Editing a nanobody against an anti-sigma factor antagonist

The starting design was a 121-residue nanobody modelled against an anti-sigma factor antagonist from Micromonospora. It sat across an acidic helix of the target, with its CDR3 loop running beside a neighbouring strand. All structures and binding effects here are computed predictions, so they may be mistaken.

Target sequence: MHTKPGQLLSTSVADLRITLTNIGGHLLRVSVAGEVDFATSDELRAALDAVLADLTGTPVEVDLAEVPFLDSSGVHALLDAYAGAADRDCRLVVANAQPVVRRVLEITGVLALLGLAPAGR

Starting nanobody: QVQLQESGGGLEQPGGSLRLSCATSGVTGIILALGWYRQAPGKQRELVATFRKGRGIVYADFVEGRFTISRDNAKNTVYLQMNGLRPEDTAVYYCHALIFNPALGEIRNYWGQGTQVTVSS

Modelled complex:
């Protein structure tokens, strides 16, 4: 209990849950759970920077299935990762975005830039 | 258990200097980021400076060359040298580590207790 008596914490998603899964040695999946906003986006940036630093040519998939909200900070985190991937000749794609998040990514051009993670997949 | 312990905060005049220290212990995974955030009253916690695996040292734009992050690996300590202090630098400064546990495939945040920096106006 980090708050005064009778007061709940201001956010239940102050931190992201991020897990790394190697898919058959040919794809690294970075699964993200929680809201991506100003308070959490640096965590995502650091995870993606580290993943890209250790890879040579392995595609990276950012799995957004458990991300119910993503704002401009999250968009910038994904764009920074794209720039890092381009510098290293790594492909970076996003996948499984929930409808509201997918809309944000479409409007901001992230899906077109990072490659398409079609809704039917 | 990972522990981060800050020290070095205090009261300073505009233009003054402070050096913050963060002693780290209990780290058994891979550090993906290690550095400093701050939170001013009524504002969200924001990055100040960090060592980021795969990218190097990252400073927030507001630092404007006034702060320098450094580390002493022999002492497991990260430092923030703060010069040219301004009243808007008044905040609680937090040590932060982002650590990957390879056995679980999980990335976790760790935060210190915070140290208050106050710059009089």
């Amino acid at each position: 209990m980090h708050t005064k008596p009778g007061q709940l914490l201001s956010t239940s998603v102050a931190d992201l849950r991020i897990t790394l899964t190697n898919i058959g040695g040919h794809l690294l999946r970075v699964s993200v759970a929680g809201e991506v906003d100003f308070a959490t986006s640096d965590e995502l940036r650091a995870a993606l920077d580290a993943v890209l630093a250790d890879l040579t040519g392995t595609p990276v998939e950012v799995d957004l299935a458990e991300v119910p909200f993503l704002d401009s900070s999250g968009v910038h985190a994904l764009l920074d990762a794209y720039a890092g991937a381009a510098d290293r000749d790594c492909r970076l794609v996003v996948a499984n975005a929930q409808p509201v998040v997918r809309r944000v990514l479409e409007i901001t051009g992230v899906l077109a830039l990072l490659g398409l993670a079609p809704a039917g997949r | 258990q990972v522990q981060l312990q800050e020290s070095g905060g205090g009261l300073e005049q505009p233009g003054g200097s402070l050096r913050l220290s963060c002693a780290t212990s209990g780290v058994t995974g891979i550090i993906l980021a290690l550095g400093w955030y701050r939170q001013a009253p009524g504002k969200q916690r924001e990055l100040v400076a960090t060592f980021r695996k795969g990218r190097g040292i990252v400073y927030a734009d507001f630092v404007e060359g006034r702060f320098t992050i450094s580390r002493d690996n022999a002492k497991n300590t990260v430092y923030l040298q703060m010069n040219g202090l301004r009243p808007e630098d008044t905040a609680v400064y937090y040590c932060h580590a982002l650590i990957f546990n390879p056995a679980l495939g999980e990335i976790r945040n760790y935060w210190g207790q915070g140290t208050q920096v106050t710059v009089s106006s």

Residues are numbered sequentially along each chain, not by an antibody scheme. From CDR2, the binder's R52, K53 and R55 formed salt bridges with the helix at D42, D49 and D54, while its L32 and L98 rested on target alanines. In CDR3, G105 and I107 made backbone hydrogen bonds with the target's L20 and I18.

The first mutant, R52K, likely lost on binding to the starting design by a wide margin. The arginine had bridged the target's D42 and D49 while lying against A46, and with lysine no reliable pose emerged. Lysine keeps the charge, so arginine's longer reach and forked, hydrogen-bonding tip probably mattered.

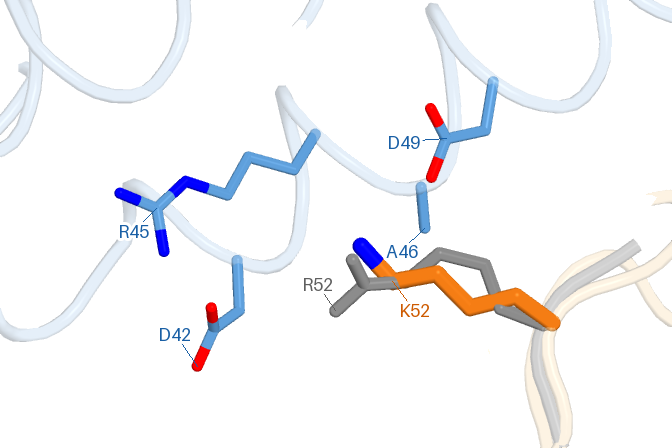
R52K laid onto the earlier pose, with the old side chain gray, the new one orange, and target residues D42, R45, A46 and D49 blue. The close-ups each come from a single predicted structure, whose polar contacts are dashed; the discussion ignores those that don't recur across predictions.

For F100L and G105A together, the predicted verdict was improved binding. Leucine touched the target's L20 as phenylalanine had, while alanine kept the backbone hydrogen bond to L20 and added packing against it. The binder's Y94 and E106 also picked up the target's L9 and T19, respectively. An extra methyl beside a leucine is a plausible gain, but neither edit was tested alone. Both were carried forward.

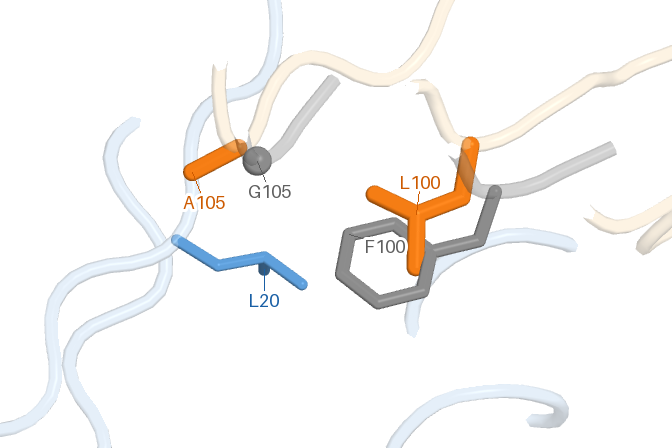
F100L and G105A beside the target's L20.

G54H likely made the nanobody a looser binder than the best design so far. Glycine had only grazed the target, whereas histidine leaned on its A50 and A53. However, the binder's neighbouring K53 lost its own contact with A50, suggesting that the ring disturbed the loop's fit.

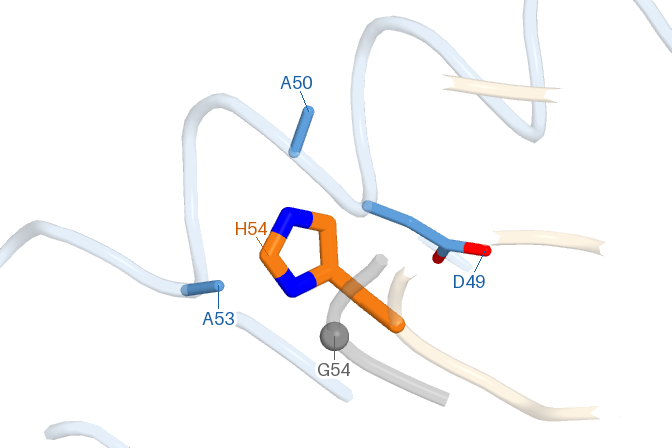
G54H near the target's D49, A50 and A53.

With L32N in place, the target was predicted to be engaged better than by the best design so far. This CDR1 position touched the target's A50 before and after. Elsewhere, the binder's R52 no longer sat close to the target's R45, which may have eased repulsion between positive charges, though the contacts offered no firm explanation. The edit was kept.

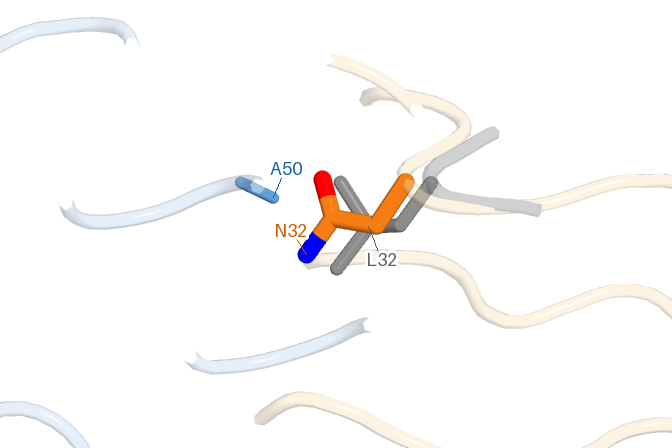
L32N beside the target's A50.

Given R55H, binding was expected to be greatly diminished relative to the best design so far. Arginine had lain against the target's D49 and formed a salt bridge with it, while histidine hardly reached it. A shorter, mostly neutral side chain was presumably a poor partner for that aspartate.

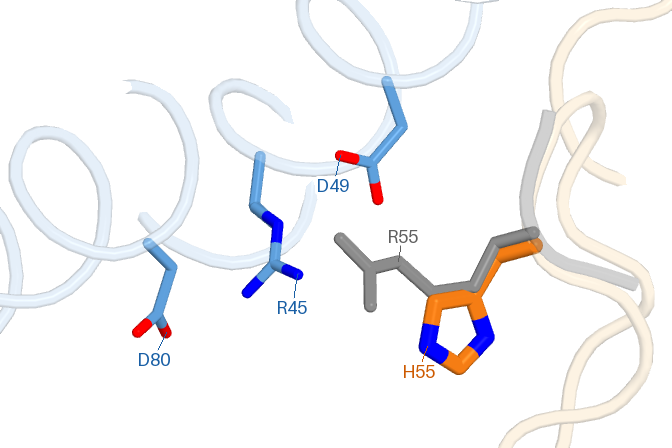
R55H with the target's R45, D49 and D80.

When R52N was introduced into the best design so far, predicted binding weakened sharply. Asparagine made a hydrogen bond to the backbone of the target's A46, but gave up the packing on A46 and D49 and the salt bridge to D49. The neutral hydrogen bond apparently could not make up the difference.

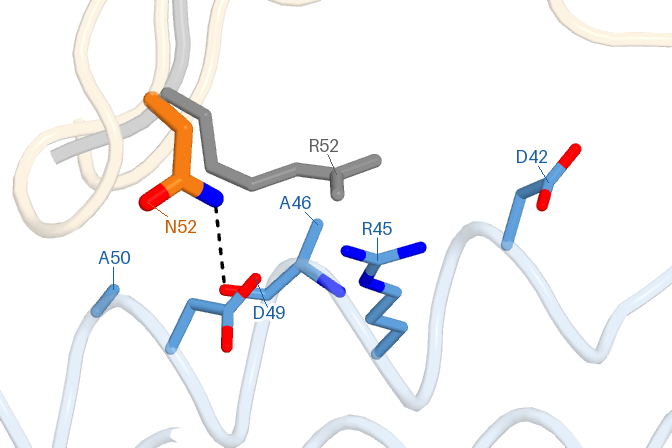
R52N among the target's D42, R45, A46, D49 and A50.

Against the best design so far, R52I likely lost heavily on binding. Where arginine had met the target's A46 and D49, there was now a branched hydrocarbon with no means of pairing with an acid. The mutant could not be placed with confidence, so its contacts remained unknown.

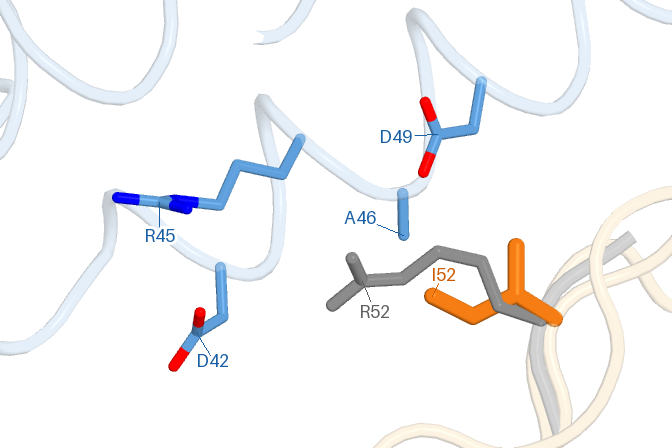
R52I laid onto the earlier pose, with the target's D42, R45, A46 and D49.

The computed verdict on A105S was that binding held about level with the best design so far. Serine preserved both the backbone hydrogen bond and the packing with the target's L20, although the pose shifted and the binder's W111 reached the target's V13. The added hydroxyl seemed to offer little, and alanine stayed.

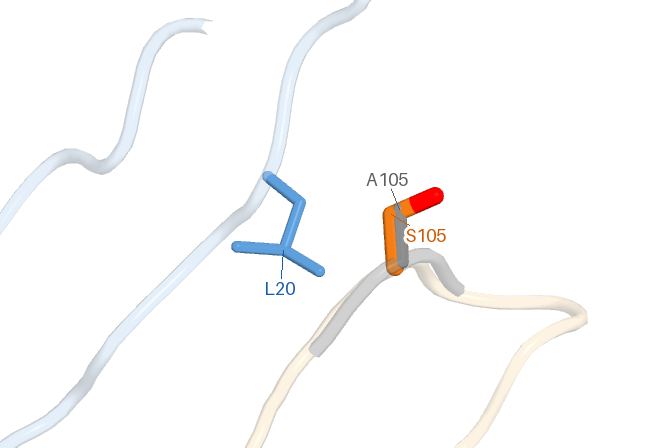
A105S beside the target's L20.

N32I and I107A together likely made a far looser binder than the best design so far. Isoleucine at 32 touched the target's A47 as well as A50. Alanine at 107 kept its backbone hydrogen bond to the target's I18 but lost the packing against I18, L20 and A47. Uncovering that hydrophobic patch was a plausible cause, though the paired edits could not be judged separately.

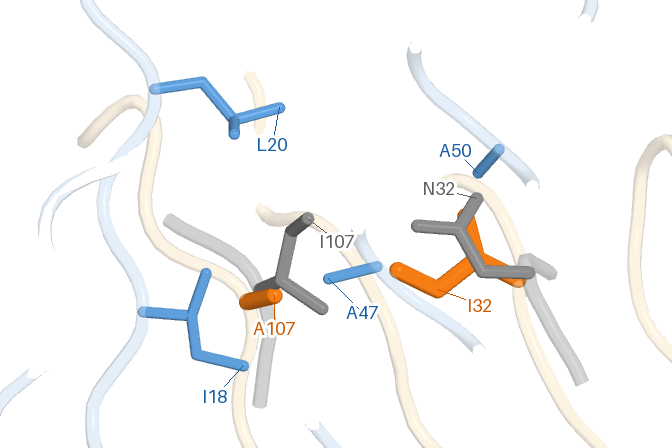
N32I and I107A with the target's I18, L20, A47 and A50.

With N109S in CDR3, the modelled binder engaged the target better than the best design so far did. Serine kept the contact with the target's D15 and the hydrogen bond to E43, while no longer pressing against E43. The binder's E106 and R108 both gained contact with the target's R17, so the smaller side chain may have let the loop settle along the strand. This edit was carried forward.

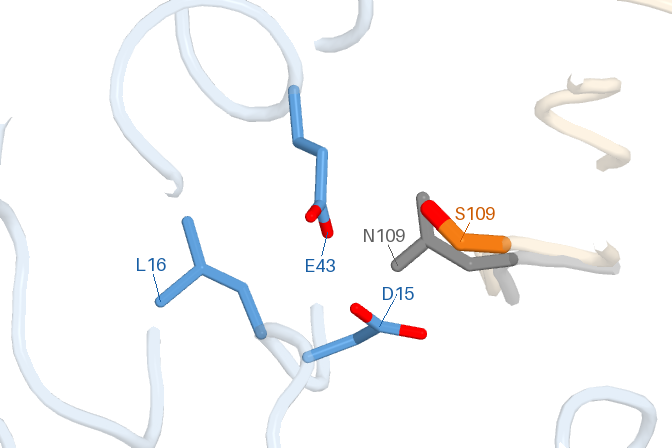
N109S near the target's D15, L16 and E43.

Given L98I, the expectation was weaker binding than for the best design so far. In CDR3, leucine had covered the target's A46 and A47, but isoleucine met E43 instead. The pose shifted, and although the binder's Y37 gained a hydrogen bond to the target's D42, R52 lost its salt bridge there. Branching nearer the backbone may have fitted the helix less well.

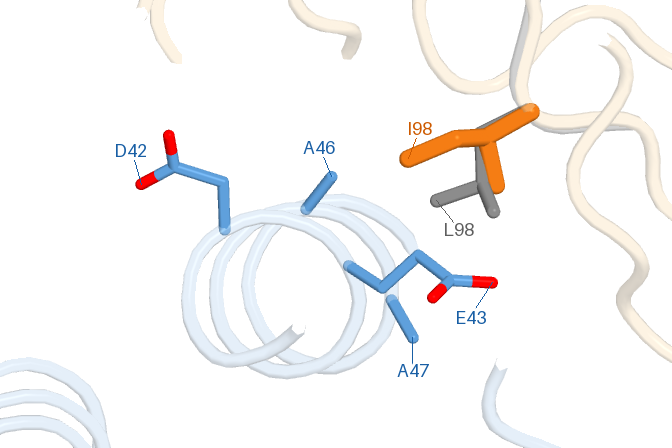
L98I with the target's D42, E43, A46 and A47.

When R52N was introduced again, now into the best design so far with its S109, predicted binding weakened. Asparagine once more found the backbone of the target's A46, at the cost of salt bridges to D42 and D49, and the pose moved. The altered CDR3 apparently did not make the arginine dispensable.

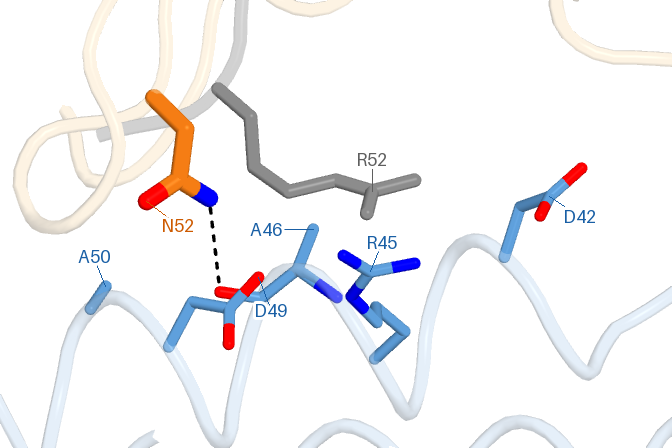
R52N in the S109 design, with the target's D42, R45, A46, D49 and A50.

Against the best design so far, the pair R52Y and G54W likely lost a great deal of binding. The edits removed the arginine that paired with the target's D42 and D49 and put a bulky ring where glycine had just brushed D49 and A53. No trustworthy pose resulted, and lost charge, crowding or both could have been responsible.

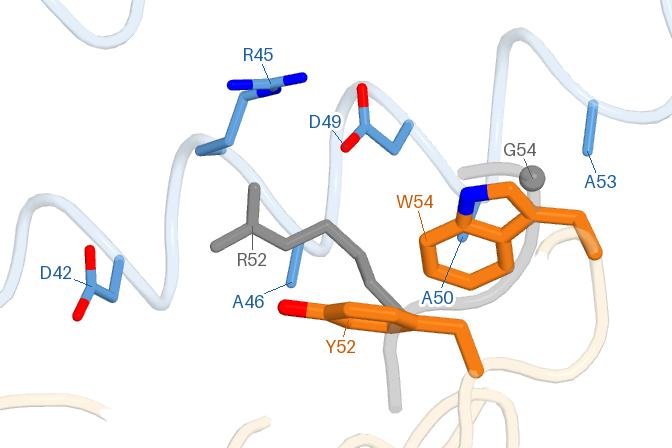
R52Y and G54W with the target's D42, R45, A46, D49, A50 and A53.

For L98V, the predicted verdict was worse binding than with the best design so far. Valine still touched the target's A46 but traded A47 for E43, and the pose shifted. Like isoleucine, it branches close to the backbone, and its failure to reach A47 suggested that leucine's shape mattered.

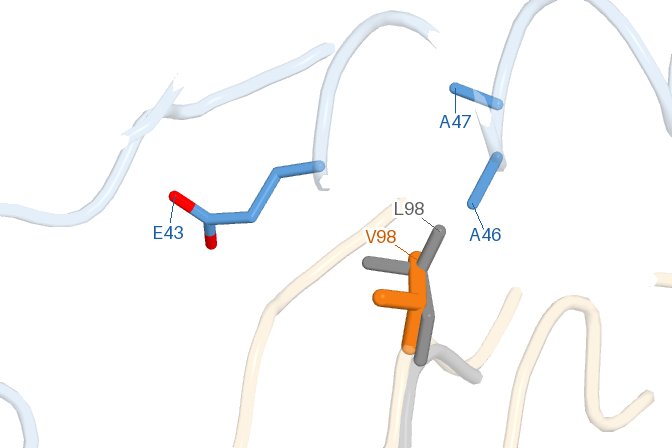
L98V beside the target's E43, A46 and A47.

L98W likely left the nanobody a much looser binder than the best design so far. Leucine had fitted against the target's A46 and A47, whereas the tryptophan mutant had no dependable pose. The large ring was perhaps too much for the space over the helix.

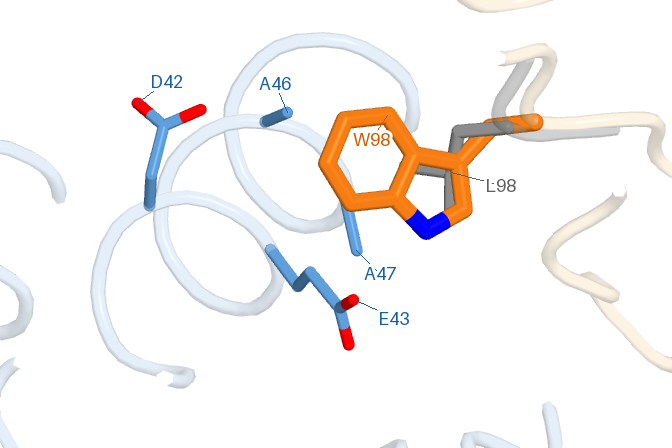
L98W with the target's D42, E43, A46 and A47.

The best design overall carried L32N, F100L, G105A and N109S. It was predicted to bind far better than the starting design, and its interface was modelled with confidence.

Final nanobody: QVQLQESGGGLEQPGGSLRLSCATSGVTGIINALGWYRQAPGKQRELVATFRKGRGIVYADFVEGRFTISRDNAKNTVYLQMNGLRPEDTAVYYCHALILNPALAEIRSYWGQGTQVTVSS

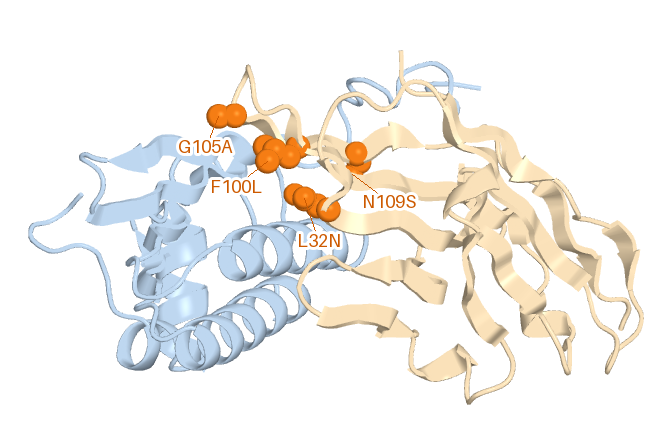
The whole final complex, with the target pale blue, the binder pale orange, and the side chains that differ from the start as orange spheres.

For this target, the predictions favored a binder that met the acidic helix with positive charge: arginine at 52 for the target's D42 and D49, and arginine at 55 for D49. The binder's K53 paired with D54, though it was never varied. They also favored well-fitted hydrophobic side chains, with leucine at 98 over the target's A46 and A47 and, judging from a paired edit, isoleucine at 107 against I18, L20 and A47.

Around those anchors, modest side chains did well: asparagine at binder position 32, serine at 109, and alanine or serine at 105 alongside leucine at 100, with the CDR3 backbone bonded to the target's strand. The predictions argued against replacing either arginine, even with lysine at 52, against putting a ring in place of the binder's G54, and against valine, isoleucine or tryptophan at 98.